The target was a DUF1937 family protein from Rhodovastum atsumiense.

Target sequence: MGRGGTGRVSYWYICSPYTRYPMGREAAFRMACRVTAALIRCGVPVLSPICHSHPIAEHGDIDPTDVELWLRADAPLMASARGLIVVKAPGWRQSVGIAAEIADFTQAGKPIVFMSVREPLVIPREVLP

Starting nanobody, numbered sequentially along the chain: EVQLLESGGGLVQPGGSLRLSCAASGRTSGIEYMGWFRQAPGKGREFVATIFWSDGATYYGDSVKGRFTISRDNSKNTAYLQMNSLRAEDTAVYYCAAYNPLYDDDDDDDDNFYWGQGTQVTVSS

A model of the two together, with the target as the first chain:
Amino acid sequence: MGRGGTGRVSYWYICSPYTRYPMGREAAFRMACRVTAALIRCGVPVLSPICHSHPIAEHGDIDPTDVELWLRADAPLMASARGLIVVKAPGWRQSVGIAAEIADFTQAGKPIVFMSVREPLVIPREVLP
Amino acid sequence: EVQLLESGGGLVQPGGSLRLSCAASGRTSGIEYMGWFRQAPGKGREFVATIFWSDGATYYGDSVKGRFTISRDNSKNTAYLQMNSLRAEDTAVYYCAAYNPLYDDDDDDDDNFYWGQGTQVTVSS
Repeated sequence: MGRGGTGRVSYWYICSPYTRYPMGREAAFRMACRVTAALIRCGVPVLSPICHSHPIAEHGDIDPTDVELWLRADAPLMASARGLIVVKAPGWRQSVGIAAEIADFTQAGKPIVFMSVREPLVIPREVLP
Repeated sequence: EVQLLESGGGLVQPGGSLRLSCAASGRTSGIEYMGWFRQAPGKGREFVATIFWSDGATYYGDSVKGRFTISRDNSKNTAYLQMNSLRAEDTAVYYCAAYNPLYDDDDDDDDNFYWGQGTQVTVSS
């Protein structure tokens, strides 16, 4: 049970390549799911916007290219996060979205942690409860 | 440590067809998917097609959907790309790619993403 006062949930926001993932959005989604699942298995409170938004766009009849709608939907989820986990999946260095998210969390003074996708996955100590 | 042997490609007229092949060798246990991306002169990489090894699911880039079909031979670690109704804008070098998430201590690259030398496809009237 959380502390009194704010009642806020403390979770890490996960960013990984999506548009810049070299082998398409479904492969990017499956990568995000694998990493997110590994973190969940270790008890890390996490949210991946890709794991969240990809199936919604696919099955909820929302245009995946409607950038303004997705920015508005994701903004409060990102703002409420305690920190950022950057997944170093193929294309991460070229992702404009990841660069923007790194800048946002840096300006907010929140921790930013980098994670490799090599298996077996190594969960960064900084994010373990 | 995953090696990709590519074949196919060449020159074809608009409306024609080509078939690309890509055979994986080396540490092929644990390959999650194979597929293709392409690169035209002066342009960035463009996703073409992916087939997932576990369930056979296929996905395509918007520009090739309906014209290209990716398939696999389960017994040979080989993927195929059937390219139909080819257009001039399909002209590019096509790179077979494979993703194997298992750790490979031969390479410090964190992404475990392998690709071949590329195959030229030229669609010209």

All structures and binding effects described here were computed, not measured at the bench.

## Mutant 1: CDR1 and CDR3

Y33F and N112Y together were predicted to weaken binding greatly. In the starting design, our first parent, binder Tyr33 hydrogen-bonded to target Tyr21 and packed against it, Met23 and Ala27, while binder Asn112 rested on target Arg118. Phenylalanine lacks the hydroxyl, a plausible cost, but the mutant could not be placed reliably and neither change was tested alone.

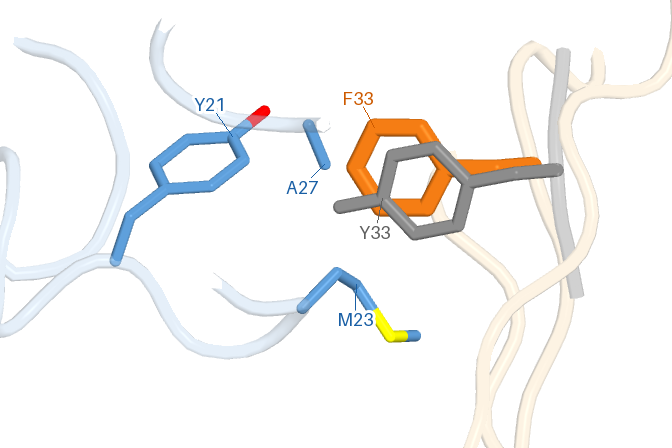
Y33F beside target Tyr21, Met23 and Ala27, with the old side chain gray, the new one orange and target residues blue. These views use one predicted model apiece and draw its polar contacts as dashes; some don't hold up in repeat predictions, and the text doesn't count them.

## Mutant 2: positions 52 and 102

With F52L and L102M, predicted affinity fell sharply. Binder Phe52, in CDR2, had lain against Glu26, Ala27 and Arg30 on a target helix, whereas Leu102, in CDR3, only grazed target Glu119. No trustworthy complex emerged, but leucine may have covered the helix less well than a flat ring.

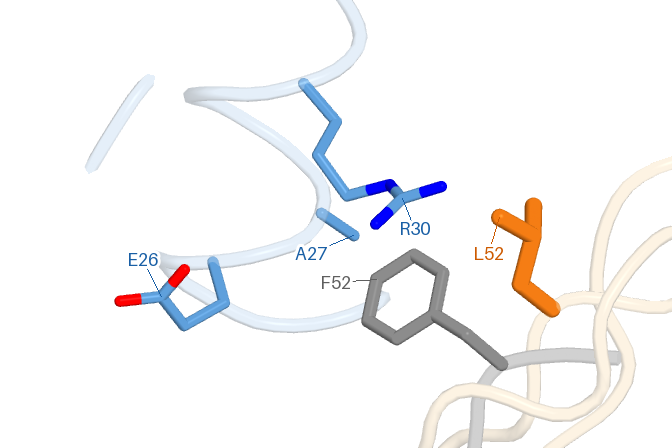
F52L with target Glu26, Ala27 and Arg30.

## Mutant 3: positions 57, 106 and 107

A57N, D106T and D107K outperformed the parent in silico. Their own contacts hardly explained it: binder residue 57 still brushed target Arg30, residue 106 still had no steady partner, and Lys107 kept the backbone hydrogen bond to target Arg118. Elsewhere, binder Asp110 gained contact with target Lys88. Removing negative charge from the very acidic CDR3 may have helped it settle. This mutant became the parent.

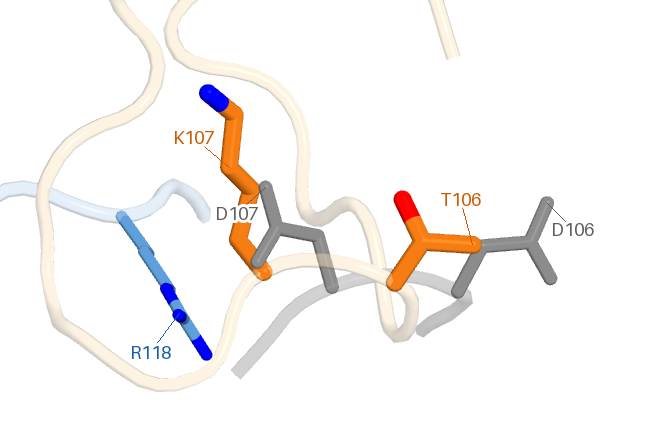
D107K and D106T with target Arg118.

## Mutant 4: positions 52, 102 and 106

Combining F52Y, L102I and T106D gave a much poorer predicted binder, with no dependable binding geometry. Tyrosine added a hydroxyl to the ring that had packed on the target helix, isoleucine altered a marginal contact with target Glu119, and Asp106 restored a charge. Any of them could have contributed.

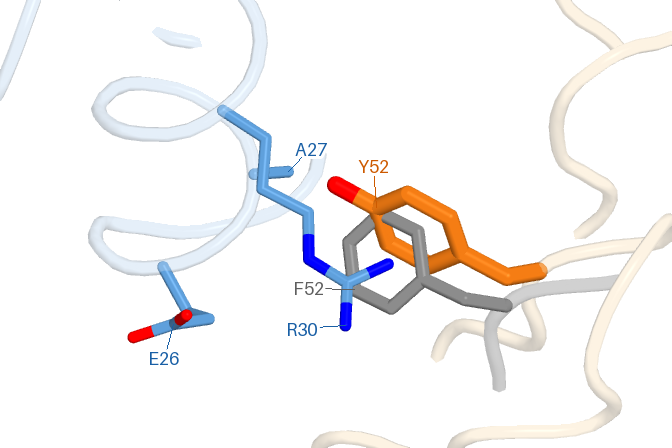
F52Y with target Glu26, Ala27 and Arg30.

## Mutant 5: positions 52, 99 and 102

F52Y, Y99D and L102D underperformed badly in silico. Binder Tyr99, in CDR3, had packed on target Met31 and hydrogen-bonded to target Arg34. Aspartate would suit that methionine poorly, and Asp102 would bring negative charge near target Glu119. These remained inferences, since the complex was too uncertain to read.

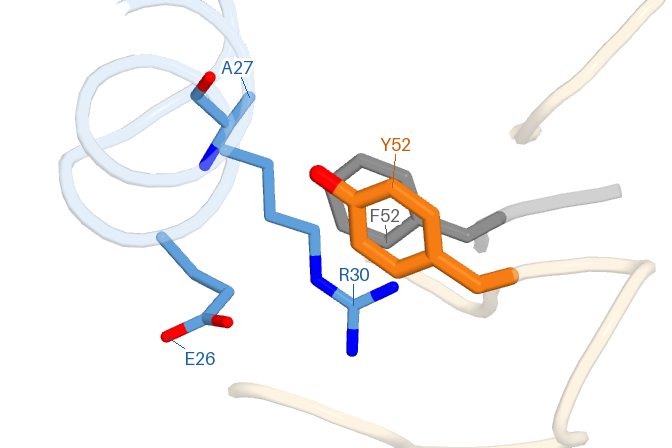
F52Y shown against target Glu26, Ala27 and Arg30.

## Mutant 6: positions 50 and 102

Predicted affinity increased with T50V and L102Y. Binder Tyr102 packed against target Glu119, which leucine had scarcely reached. In CDR2, Val50 gave up threonine's hydrogen bond to the backbone of target Met23, keeping only slight contact. Binder Glu32 also lost its salt bridge to target Arg34, and binder Tyr103 its backbone hydrogen bond to Glu119. The new aromatic packing may have outweighed those losses, though the changes were not separated. Both were carried forward as the new parent.

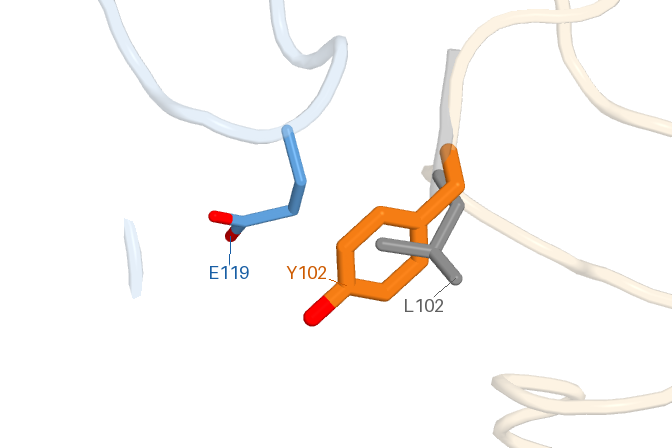
L102Y with target Glu119.

## Mutant 7: positions 52, 54 and 109

F52M, S54L and D109R were predicted to weaken binding substantially. Binder Met52 reached the same helix residues as phenylalanine, and Arg109 gained a backbone hydrogen bond to target Arg118. Leu54 lost serine's faint contact with target Arg30, and binder Tyr99 left target Pro90. Such modest differences hardly accounted for the drop, although a flexible methionine might pack less firmly than a ring.

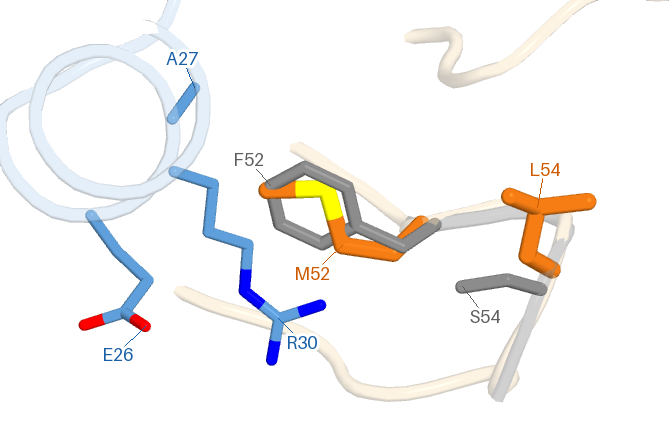
F52M and S54L with target Glu26, Ala27 and Arg30.

## Mutant 8: positions 101 and 103

The CDR3 pair P101D and Y103F made a far poorer predicted binder. Asp101 kept proline's packing and backbone hydrogen bond with target Glu119, but put like charges close together. Phe103 extended its contact from target Arg118 to Glu119 and Pro120. The binder regained the Glu32 salt bridge, and its Tyr99 bonded to the backbone of target Val117, yet binder Phe37, Tyr99 and Tyr102 lost packing on target Met23, Pro90 and Glu119, respectively. Repulsion and the loss of proline's rigidity were plausible causes.

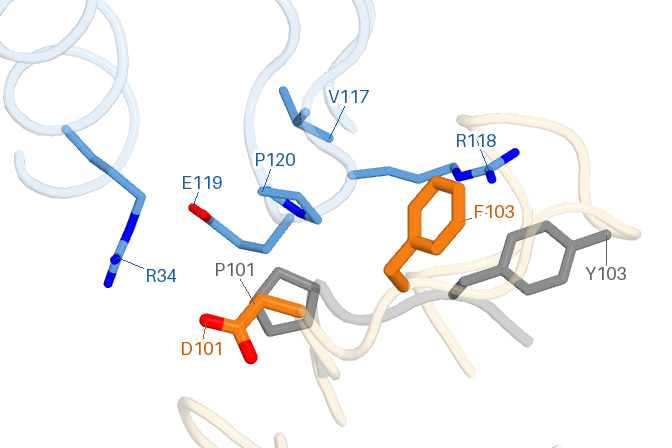
P101D and Y103F with target Arg34, Val117, Arg118, Glu119 and Pro120.

## Mutant 9: positions 50, 58 and 102

Predicted affinity dropped steeply with V50T, T58K and Y102D. Binder Thr50 recovered its hydrogen bond to the backbone of target Met23, and residue 58 stayed clear of the target. Asp102, however, made only glancing contact with target Glu119. Replacing a well-packed ring with an acid beside another acid probably cost more than the hydrogen bond returned.

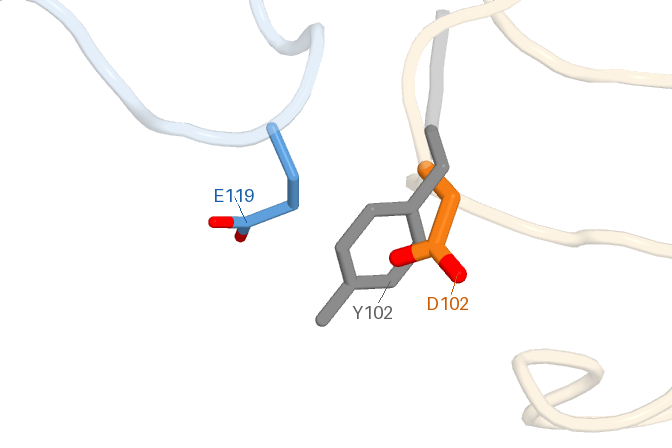
Y102D with target Glu119.

## Mutant 10: positions 55, 99 and 103

The mutant carrying D55K, Y99W and Y103L underperformed by a wide margin in silico. Binder Asp55, in CDR2, had formed a salt bridge with target Arg30; lysine, sharing arginine's charge, made no lasting contact. Trp99 kept target Met31 and Pro90 and added Val117, but lost the hydrogen bond to Arg34. Leu103 largely withdrew from target Arg118, and binder Phe52 lost target Glu26. Contacts with several target arginines had thus suffered at once.

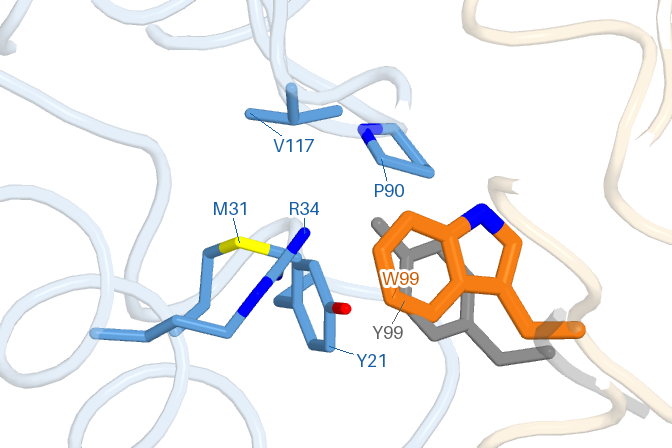
Y99W with target Tyr21, Met31, Arg34, Pro90 and Val117.

## Mutant 11: positions 59 and 102

Y59L with Y102I was predicted to weaken binding severely. Binder Tyr59, in CDR2, had packed on target Glu26 and hydrogen-bonded to Arg30, while Tyr102 had covered target Glu119. The shorter aliphatic replacements offered neither ring nor hydroxyl, perhaps explaining why no convincing arrangement was found.

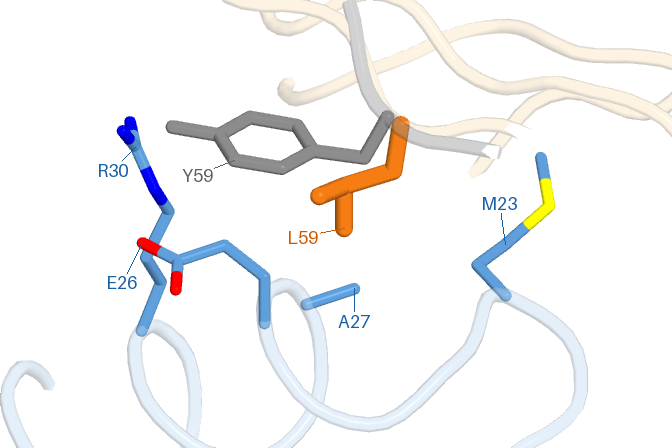
Y59L with target Met23, Glu26, Ala27 and Arg30.

## Mutant 12: positions 55, 99 and 109

D55E, Y99H and D109W caused a large decrease in predicted affinity and left the binder's placement uncertain. Glu55 kept the charge that had paired with target Arg30 but lengthened the side chain. His99 might have failed to span target Met31, Pro90 and Arg34 as tyrosine had. Trp109 added bulk where aspartate had only skimmed target Ser116 and Arg118.

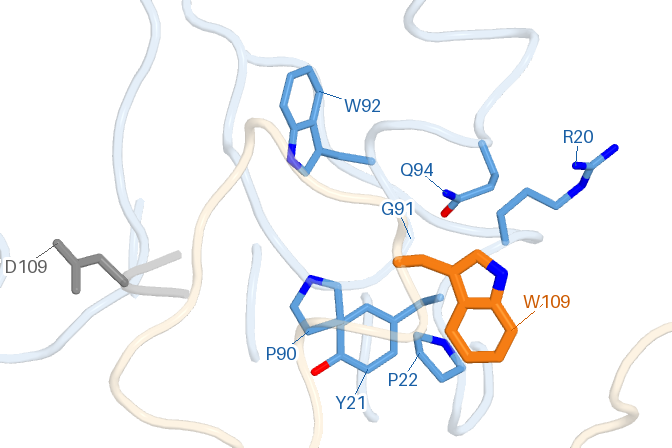
D109W laid onto the parent's pose, with target Arg20, Tyr21, Pro22, Pro90, Gly91, Trp92 and Gln94.

## Mutant 13: positions 35, 102 and 103

G35E, Y102E and Y103D produced a much poorer predicted binder, without a credible docked structure. Binder Gly35, in CDR1, had sat at the edge of target Met23, where glutamate might be crowded. The other acids replaced binder rings that had packed on target Glu119 and Arg118. Any attraction to that arginine apparently could not compensate.

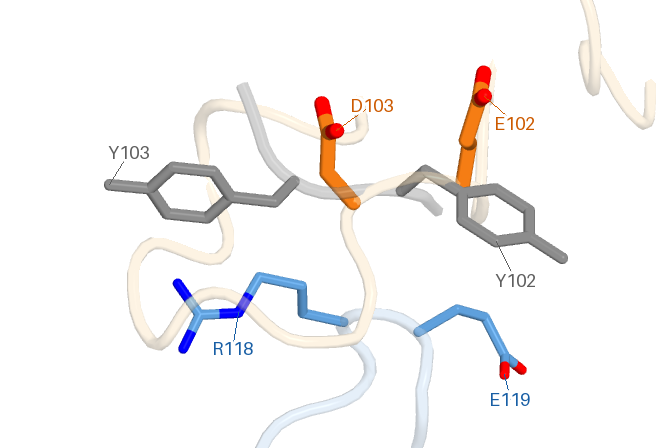
Y102E and Y103D laid onto the parent's pose, with target Arg118 and Glu119.

## Mutant 14: positions 32 and 99

E32K and Y99Q strongly underperformed in silico. Binder residue 32, in CDR1, only brushed target Arg34 with either charge. Gln99 lost tyrosine's packing on target Met31 and Pro90 and its hydrogen bond to Arg34. The nanobody shifted, gaining contacts at target Pro22, Pro90 and Lys88, while binder Tyr33, Phe47 and Ala97 lost packing on target Tyr21, Gly24 and Met23, respectively. This suggested that Tyr99 helped hold the binder in position.

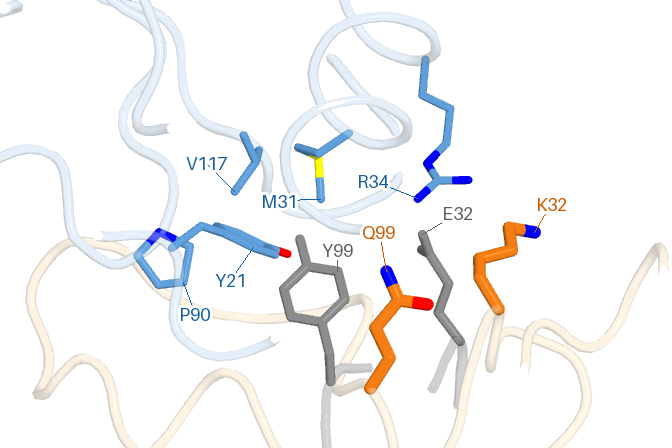
Y99Q and E32K with target Tyr21, Met31, Arg34, Pro90 and Val117.

## Mutant 15: positions 35 and 109

With G35S and D109A, predicted affinity decreased greatly, and the complex could not be modelled with confidence. The old contacts offered little explanation: binder Gly35 had been only marginally against target Met23, and Asp109 against target Ser116 and Arg118. Position 35 may have had no room for a side chain, or Asp109 may have helped shape its loop.

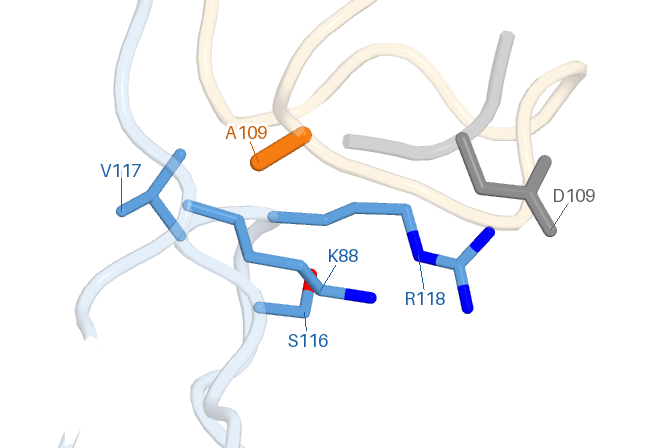
D109A laid onto the parent's pose, with target Lys88, Ser116, Val117 and Arg118.

## Mutant 16: positions 59 and 101

Y59F and P101L were predicted to weaken binding, though less drastically. Binder Phe59 still packed on target Glu26 but could no longer hydrogen-bond to Arg30. Leu101 preserved proline's interactions with target Glu119 and also reached Arg34. The added packing seemingly did not repay the missing hydroxyl, a more flexible loop, or both.

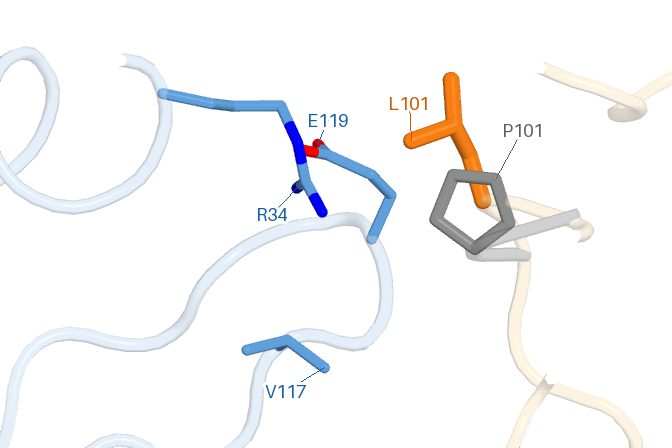
P101L with target Arg34, Val117 and Glu119.

## Mutant 17: positions 99, 102 and 109

A far poorer predicted binder resulted from Y99R, Y102R and D109F. Arg99 put positive charge where tyrosine had bonded to target Arg34, and Phe109 replaced a lightly engaged acid. Arg102 might have paired with target Glu119, but there was no reliable structure to show it. Losing both tyrosines' packing was a likely burden.

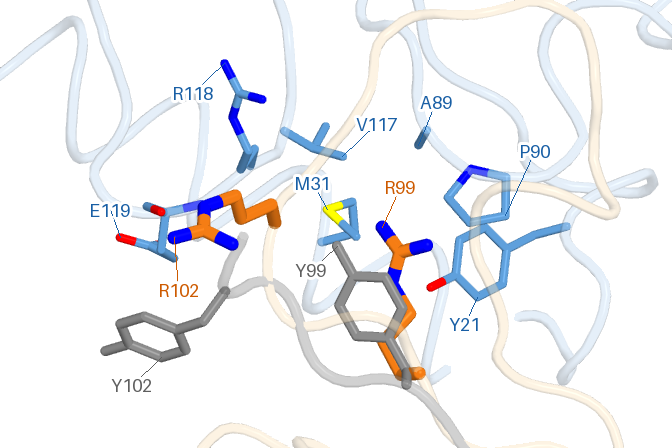
Y99R and Y102R laid onto the parent's pose, with target Tyr21, Met31, Ala89, Pro90, Val117, Arg118 and Glu119.

## Mutant 18: positions 52 and 113

F52D and F113I lowered predicted affinity dramatically, leaving no well-defined complex. Aspartate offered a charge for target Arg30, but also faced Glu26 and removed the ring from the helix. Binder Phe113, in CDR3, had packed against target Pro22, Met23 and Pro90, a nonpolar patch that isoleucine might cover less fully.

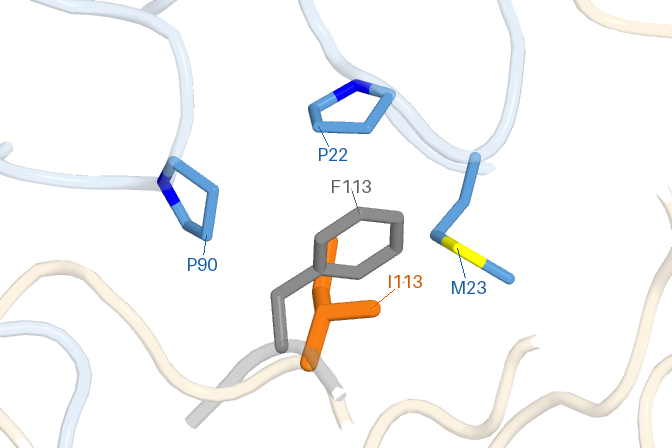
F113I with target Pro22, Met23 and Pro90.

## What the predictions favored

Mutant 6 was the best design overall, carrying T50V, A57N, L102Y, D106T and D107K. It far outperformed the starting nanobody in silico, with a moderately confident predicted interface.

Final sequence: EVQLLESGGGLVQPGGSLRLSCAASGRTSGIEYMGWFRQAPGKGREFVAVIFWSDGNTYYGDSVKGRFTISRDNSKNTAYLQMNSLRAEDTAVYYCAAYNPYYDDTKDDDDNFYWGQGTQVTVSS

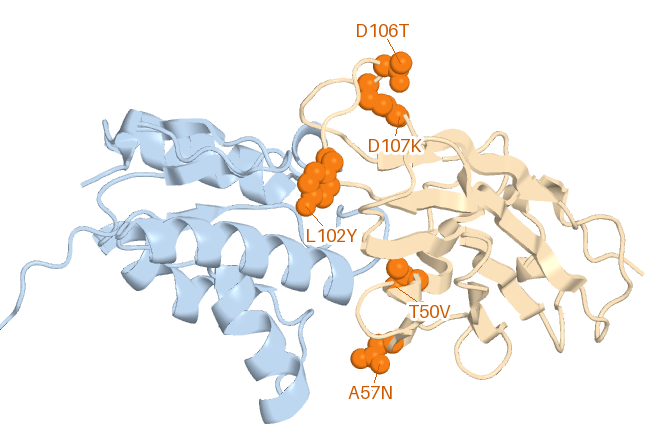
The final complex, with the target pale blue, the binder pale orange and side chains differing from the start as orange spheres.

Because changes always came in groups, preferences at single positions remained inferences. The predictions favored a largely aromatic surface around target Met23, supplied by binder Tyr33, Phe37, Phe47 and Phe113 alongside the small Ala97 and Gly35. On the target helix, they favored Phe52 for packing, with Asp55 and the Tyr59 hydroxyl engaging Arg30. Tyrosine also suited binder positions 33 and 99, combining packing with hydrogen bonds to target Tyr21 and Arg34, respectively.

Along the target's Arg118 and Glu119 loop, the models preferred binder Pro101, with its backbone hydrogen bond, followed by Tyr102 and Tyr103. Binder Asp110 paired with target Lys88, while the acids at 106 and 107 appeared dispensable. The predictions argued against acids at binder positions 101 and 102 beside target Glu119, positive charges facing target Arg30 or Arg34, any side chain at binder position 35, and replacing the rings at 52, 99 or 113.